A nanobody against an Acidobacteriota plasmid stabilization protein

The surface covered by this nanobody lay near the N-terminus of a plasmid stabilization protein from unclassified Acidobacteriota. It comprised the opening loop and two helical stretches bearing hydrophobic, polar and acidic side chains. All structures were modeled rather than measured, so every effect on binding is a prediction.

Target sequence: MNVSEPASLELTEAVRWYEERRPGWGSRLFDSVTDALTLIEAYSEIGSVRQGPFSARQFRVRGFPYVIVYRVRSDDIYVVAVAHTSRRPGYWSHRD

Starting nanobody: EVQLVESGGGLVQAGGSLRLSCVASGIISDSNVLAWYRQPPGNERDWVATIFFRVIIYADSVKGRFTVSRDNAKNTLYLQMNSLEPEDTATYYCWDKRNGIWGQGTLVTVSS

In silico complex, binder last:
């Protein structure tokens, strides 16, 4: 599994945002994201297929308004985004 | 059974540096959530930093002074501690979320 640099930045920013507002909540978000990624690594087809110009899957982060956007590649799983659910659908579609 | 072993602790003067190591007996990879915690004498265990793939997050108290790195080929997690202060005195632990295990700890004492 590979996590893209934009997805890594999104996760880092989200963790910081929650921790600054509610101590300990950044850590809880991080745990929920990593639980989701562990499930995706074990069950690559667990996420819903998203229709669009790129074949991608989405999996909801438990307890937080985030989804994991990822692609199943021939040799690995590629995490495209850690997307807040309020953002424009497919804003990540230009990402490699 | 996977085990974690910390090393590199010791006595250092304020302003000094130490590098801690945490060696895993099993294989670790970028998908392992690995963390450093510390327990000051007589206090609760405090989170220090977490690493997962390219994502590294730090507690505000150590940001800019501490650096986490990982060498998957050696199954080792590192904590580089710079500009140490007496408040950094603690037993430092590494933690692996996947296996739910803690290391035994390594004591760091920062003297004024």
């Amino acid at each position: 599994m590979n996590v893209s640099e934009p997805a890594s930045l999104e996760l880092t920013e989200a963790v910081r945002w929650y921790e600054e507002r509610r101590p300990g909540w950044g850590s809880r978000l991080f745990d929920s994201v990593t639980d989701a990624l562990t499930l995706i690594e074990a069950y690559s087809e667990i996420g819903s297929v998203r229709q669009g110009p790129f074949s991608a899957r989405q999996f909801r982060v438990r307890g937080f308004p985030y989804v994991i956007v990822y692609r199943v590649r021939s040799d690995d799983i590629y995490v495209v985004a850690v997307a807040h659910t309020s953002r424009r659908p497919g804003y990540w579609s230009h990402r490699d | 059974e996977v085990q974690l072993v910390e090393s590199g602790g010791g006595l250092v003067q304020a302003g000094g540096s130490l590098r801690l190591s945490c060696v895993a007996s099993g294989i670790i990879s970028d998908s392992n959530v690995l963390a450093w915690y510390r327990q000051p004498p007589g206090n609760e265990r405090d989170w220090v930093a977490t690493i997962f793939f390219r994502v590294i997050i730090y507690a505000d108290s150590v940001k800019g002074r501490f650096t986490v790195s990982r060498d998957n080929a050696k199954n080792t997690l590192y904590l580089q501690m710079n500009s140490l202060e007496p408040e950094d005195t603690a037993t430092y632990y590494c933690w692996d979320k996947r296996n739910g295990i803690w290391g035994q700890g390594t004591l760091v004492t920062v003297s004024s």

Numbering runs sequentially along each chain, not by an antibody scheme. Each mutant was built on the template, meaning the best design up to that point, and compared with it.

The first mutant combined S31N in CDR1 with F53H/V55T in CDR2. The starting nanobody could not be placed reliably on the target, so the old residues had no assignable contacts. Predicted binding after these swaps was better, and the mutant became the template. Asn31 lay against target Met1 and hydrogen-bonded to its backbone, while His53 met target Val3. Thr55 hydrogen-bonded to target Thr12 and touched Val15 and Phe30, plausibly helped by having both a hydroxyl and a methyl group. No single swap could be credited.

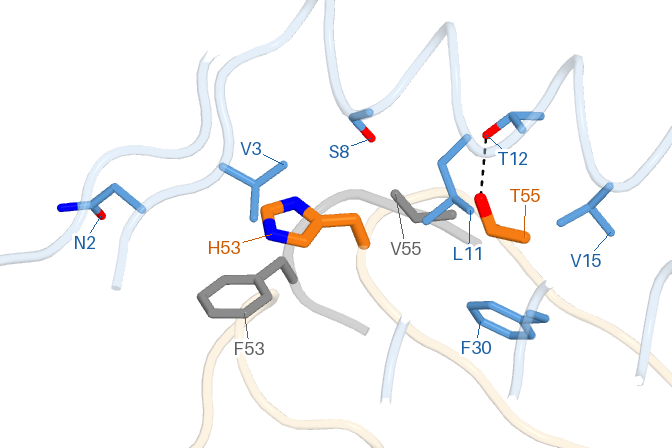
V55T and F53H near target Val3, Thr12, Val15 and Phe30, with old side chains gray, new ones orange and target residues blue. These views use one predicted model apiece and draw its polar contacts as dashes; the discussion ignores those that don't recur across predictions.

T50A shortened a CDR2 residue that rested on target Phe30. Once it was introduced, the modeled interaction strengthened, and the swap was kept. Ala50 still touched Phe30, and new contacts formed between binder Val33 and that ring, binder Trp47 and target Ser27, and binder Thr55 and target Leu11. The smaller side chain probably let the surfaces settle closer.

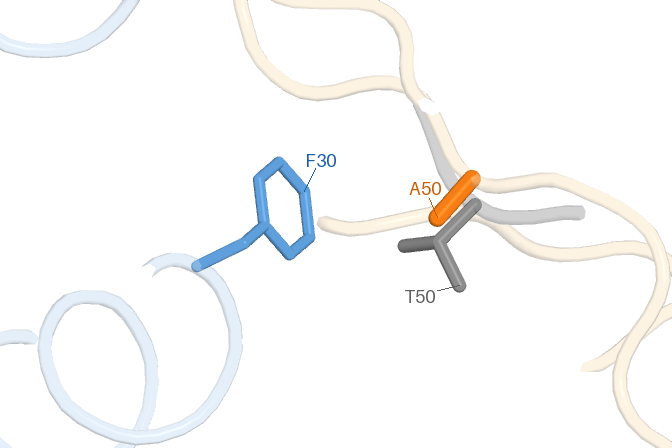
T50A beside target Phe30.

I57G removed a CDR2 side chain that contacted target Ser27 and Phe30. With it, predicted affinity rose, and Gly57 joined the template. The glycine only grazed target Val15, but binder Trp47 now reached target Glu19 and Gly26. Binder Thr55 traded its contacts with target Thr12 and Val15 for a hydrogen bond to the Ser8 backbone, and binder Phe52 left target Leu11. The isoleucine may have obstructed this seating.

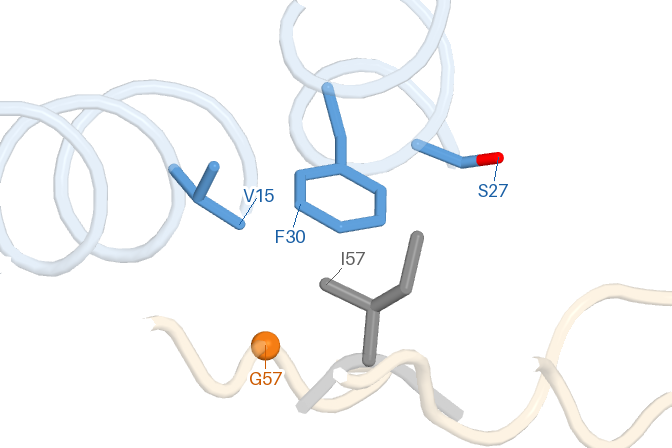
I57G with target Val15, Ser27 and Phe30.

R54E reversed the charge of a CDR2 arginine that formed a salt bridge with target Glu5. Per the model, it probably impaired recognition severely, and it was dropped. Glu54 merely brushed target Ser8, although binder Thr55 gained a hydrogen bond to that serine. Besides removing the bridge, the swap put an acid near Glu5, where repulsion was likely.

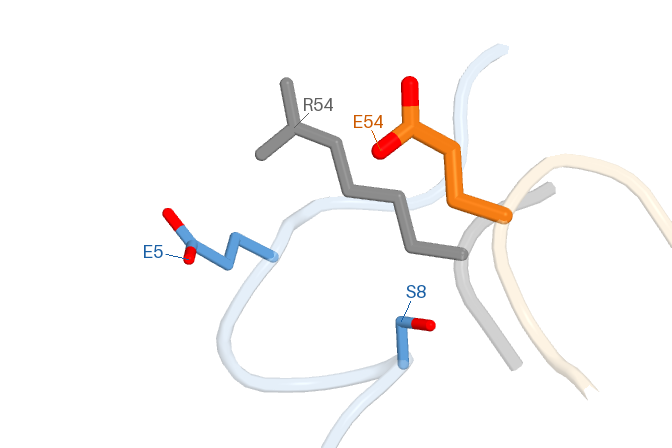
R54E near target Glu5 and Ser8.

V33I added a carbon to a CDR1 residue lying against target Phe30 and Thr34. Computed binding was better than the template's, so Ile33 was carried forward. It kept both partners, while binder Phe52 lost target Thr34 and binder His53 gained target Asn2. The longer hydrophobic side chain presumably filled this space more completely.

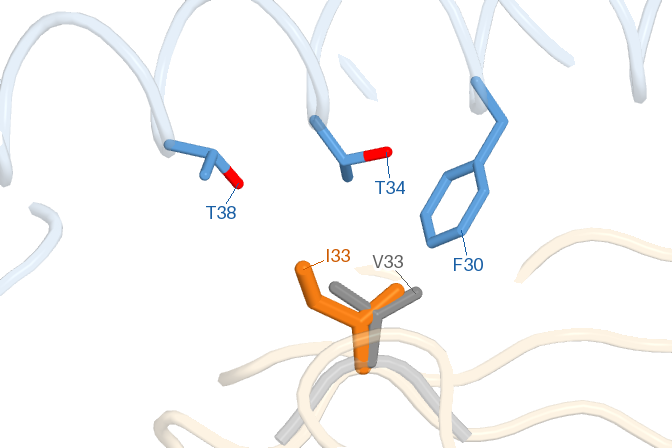
V33I with target Phe30, Thr34 and Thr38.

T55H replaced the threonine that hydrogen-bonded to the target's Ser8 backbone and touched Leu11 and Phe30. With histidine in place, the predicted interaction weakened sharply, and the template stayed as it was. The model found no dependable binding arrangement. An imidazole ring was probably too large for the site and unable to reproduce the hydroxyl's geometry.

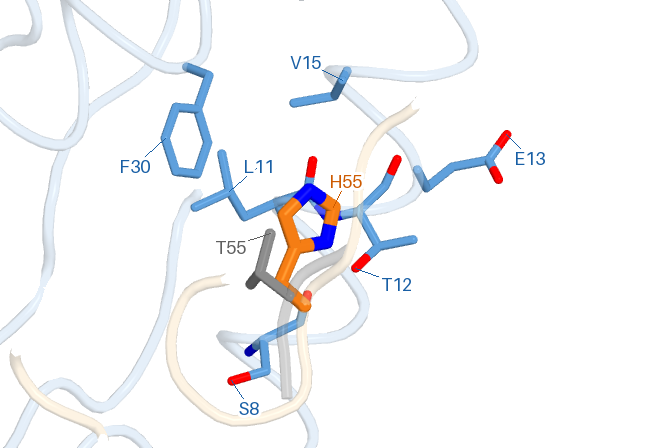
T55H laid onto the earlier design's pose, near target Ser8, Leu11, Thr12 and Phe30.

Y58H changed a CDR2 tyrosine that had only glancing contact with target Glu19. Expected affinity held about steady, and the swap was not adopted. His58 was equally marginal, suggesting that neither ring contributed much.

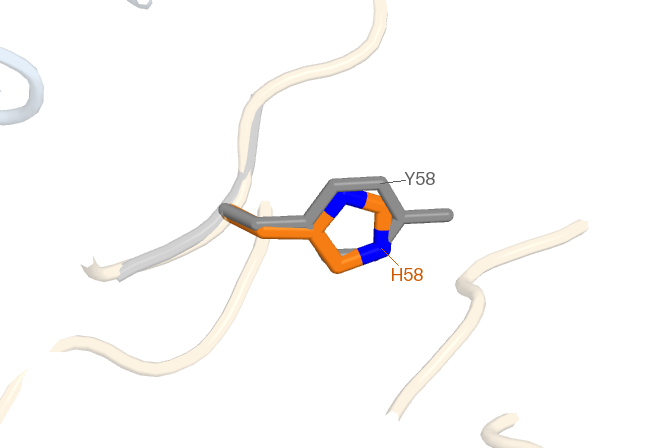
Y58H, with no target residue close enough to be drawn.

R54Q put a neutral amide in place of the arginine paired with target Glu5. The model indicated that recognition probably remained intact, and the template kept Arg54. Gln54 still lay against Glu5, without a salt bridge. The bridge therefore seemed dispensable, and the damage from R54E more likely came from adding negative charge.

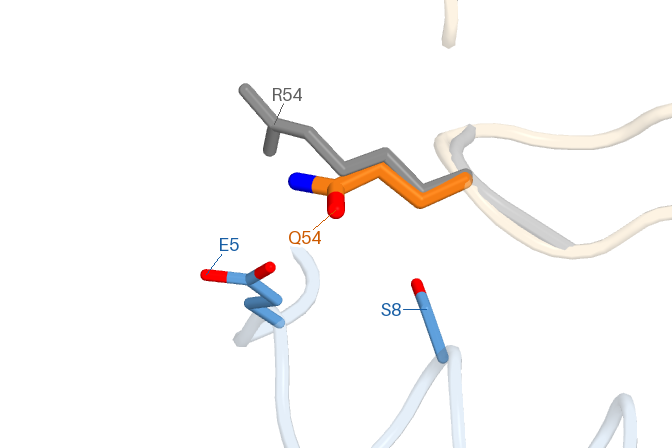
R54Q near target Glu5 and Ser8.

Y58W/K97Y/R98N altered the peripheral tyrosine and two basic CDR3 residues. Lys97 had formed salt bridges with target Asp31 and Asp35 and hydrogen bonds to Thr34 and the Asp31 backbone, while Arg98 had paired with target Glu41. Predicted binding was far worse than the template's, and the mutant was set aside. It had no reliable placement on the target. Losing both positive charges opposite an acidic helix face was the likeliest cause, though the swaps were not separated.

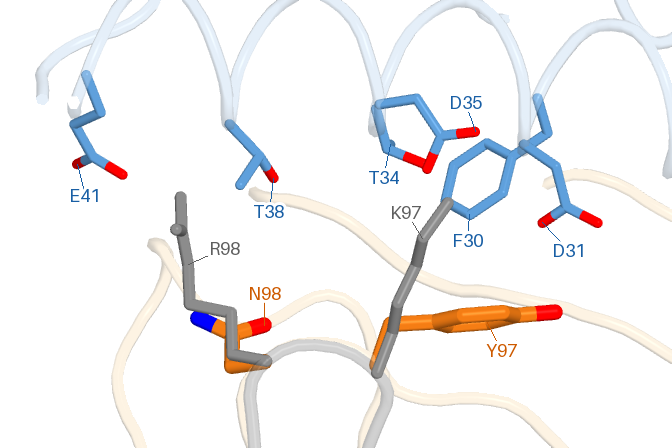
K97Y and R98N laid onto the earlier design's pose, facing target Asp31, Thr34, Asp35 and Glu41.

A50S/T55P/G57D changed three CDR2 residues: Ala50 on target Phe30, Thr55 at target Ser8, Leu11 and Phe30, and Gly57 near target Val15. Once these were introduced, the computed interaction weakened greatly, and none was kept. No trustworthy complex emerged. Serine added polarity beside an aromatic ring, proline removed a hydroxyl and constrained the backbone, and aspartate brought charge near target Glu19. Any of these could have contributed.

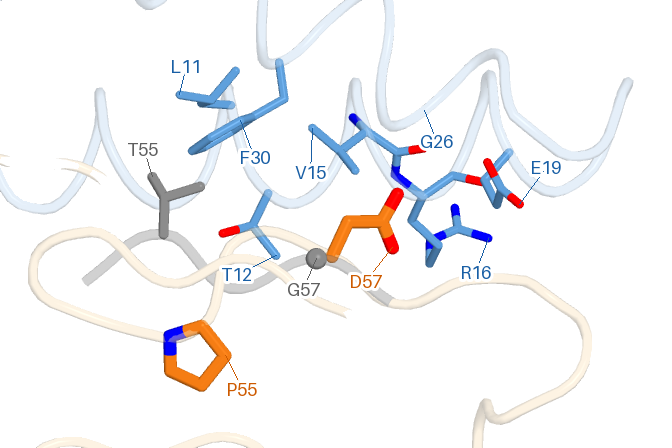
T55P and G57D laid onto the earlier design's pose, near target Leu11, Val15, Glu19 and Phe30.

F52L replaced a CDR2 ring that contacted target Val3, Phe30 and Leu37. With leucine there, predicted affinity fell steeply, so Phe52 stayed. The model could no longer position the binder with confidence. Hydrophobicity alone was apparently insufficient, and spanning the target's loop and helix probably required phenylalanine's reach and flat face.

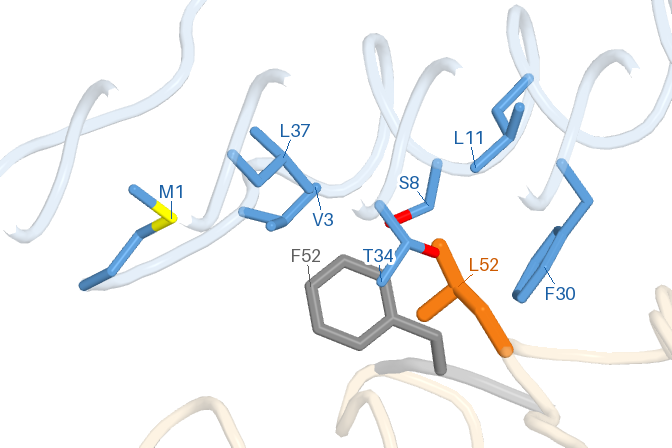
F52L among target Val3, Leu11, Phe30 and Leu37.

A59P affected a CDR2 alanine just within reach of target Glu19. Per the model, it probably impaired recognition, and it was discarded. Pro59 kept that faint contact, but the backbone hydrogen bond from binder Ile56 to target Thr12 disappeared. Binder His53 also lost target Asn2, and binder Arg54 no longer lay closely against target Glu5. Proline's rigid backbone may have displaced the preceding loop.

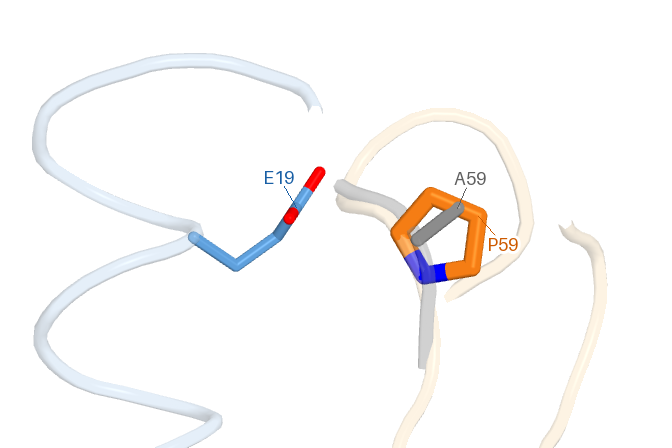
A59P beside target Glu19.

N31R/I33G/G57V replaced the asparagine bonded to target Met1, the isoleucine on target Phe30 and Thr34, and the glycine near target Val15. Modeled binding was much worse than that of the template, which was retained. Arg31 formed a salt bridge with target Glu41 and Val57 touched target Val15 and Phe30, but Gly33 made no lasting contact. Among other shifts, binder Trp47 lost target Gly26 and binder Phe52 traded target Val3 for Thr34. Emptying position 33 and refilling 57 both ran against earlier gains, so either might have been responsible.

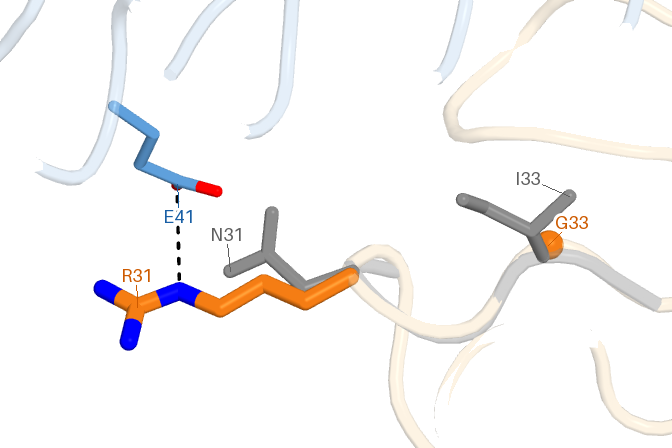
N31R and I33G with target Glu41, the old binder laid onto the new pose.

N32S/Y58K/G100K involved one residue from each CDR. Asn32 and Gly100 had no persistent target contact, and Tyr58 only skimmed target Glu19. Once the three swaps were made, the predicted interaction strengthened, and this mutant became the template. The new residues were no more engaged than the old, and binder Asn31 lost its hydrogen bond to target Met1. The contacts did not explain the gain, although added positive charge might have suited this acidic surface.

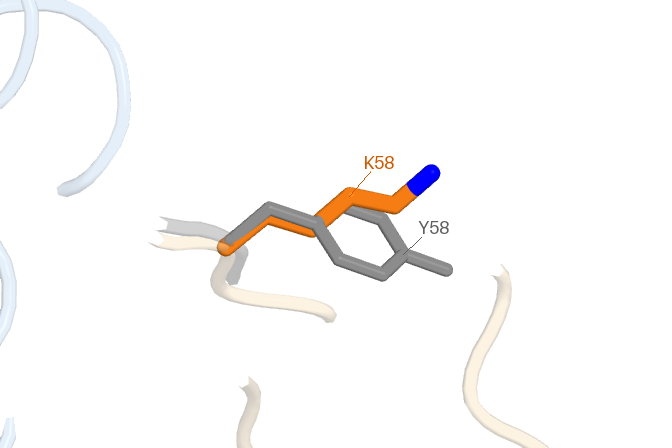
Y58K, with no target residue near enough to be shown.

G57R placed a long, basic side chain where glycine had hardly met target Val15. Expected affinity dropped sharply, and the swap was rejected. Arg57 touched target Val15 and Phe30, formed a salt bridge with Glu19 and hydrogen-bonded to Ser27, while binder Asn31 gained hydrogen bonds to the target's first three residues. However, binder Ile33 lost target Phe30, and binder Trp47 lost target Gly26 and Ser27. The arginine probably wedged the surfaces apart, costing more than its new bonds supplied.

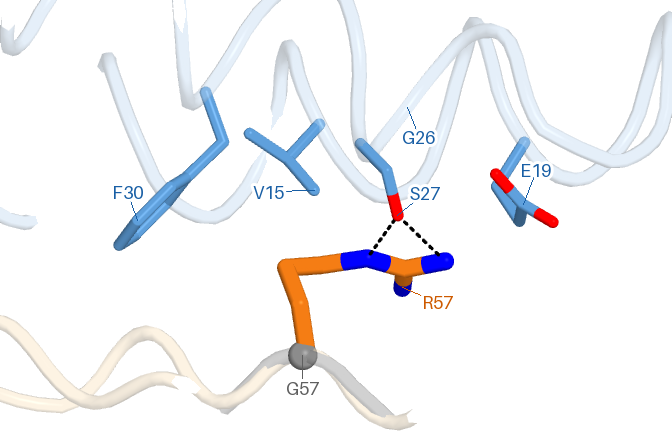
G57R with target Val15, Glu19, Ser27 and Phe30, the old binder laid onto the new pose.

A50V/T55L/R98Y replaced the alanine on target Phe30, the threonine bonded to target Ser8, and the arginine paired with target Glu41. According to the model, recognition was probably badly impaired, and the template was unchanged. No credible binding arrangement remained. Crowding near Phe30, the missing hydroxyl and the lost salt bridge were all plausible causes.

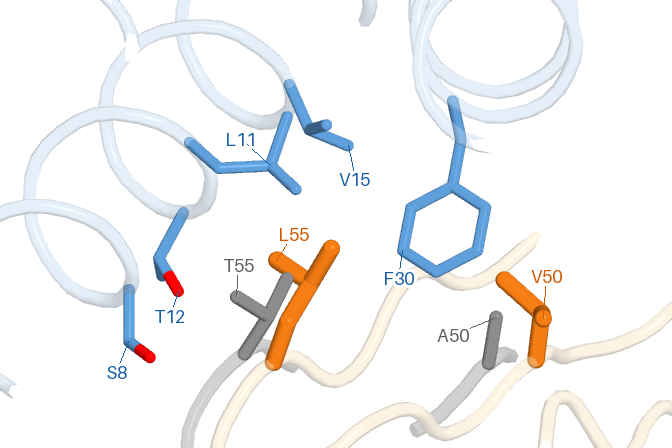
T55L and A50V near target Ser8, Leu11 and Phe30.

The best design overall carried S31N/N32S/V33I/T50A/F53H/V55T/I57G/Y58K/G100K. Its predicted binding was far better than the starting nanobody's, and its interface was modeled with confidence.

Final nanobody: EVQLVESGGGLVQAGGSLRLSCVASGIISDNSILAWYRQPPGNERDWVAAIFHRTIGKADSVKGRFTVSRDNAKNTLYLQMNSLEPEDTATYYCWDKRNKIWGQGTLVTVSS

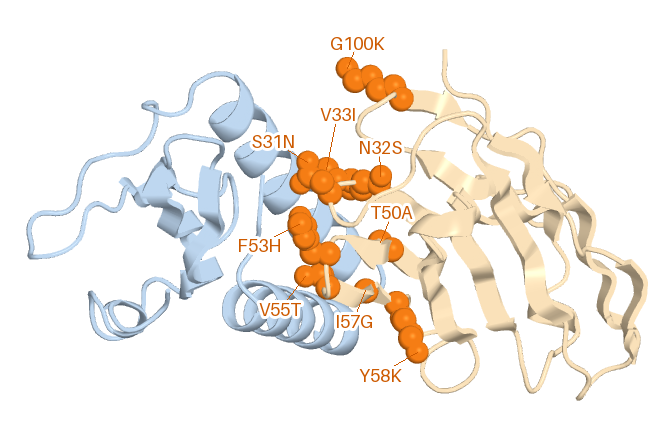
The final complex, with the target pale blue, the binder pale orange and side chains that differ from the start as orange spheres.

The predictions favored a close fit around target Phe30, with isoleucine at binder position 33, a small alanine at 50 and an aromatic phenylalanine at 52. Threonine at 55 added a hydrogen bond to the target's Ser8 backbone, and glycine at 57 apparently left room for framework Trp47 to meet target Glu19, Gly26 and Ser27. Binder Asn31 and His53 covered the target's N-terminal loop.

Around this core, the favored design set positive charges against the target's acids: Lys97 at Asp31 and Asp35, Arg98 at Glu41, and framework Lys63 at Glu20. Position 54 accepted arginine or glutamine, and 58 tolerated some variety. The models argued against an acid at 54, leucine at 52, bulk at 55 or 57, and proline at 59. They also disfavored both mutants that removed CDR3 charge, though each carried other swaps. Extra contacts were not worth having when they came with a looser fit at the core.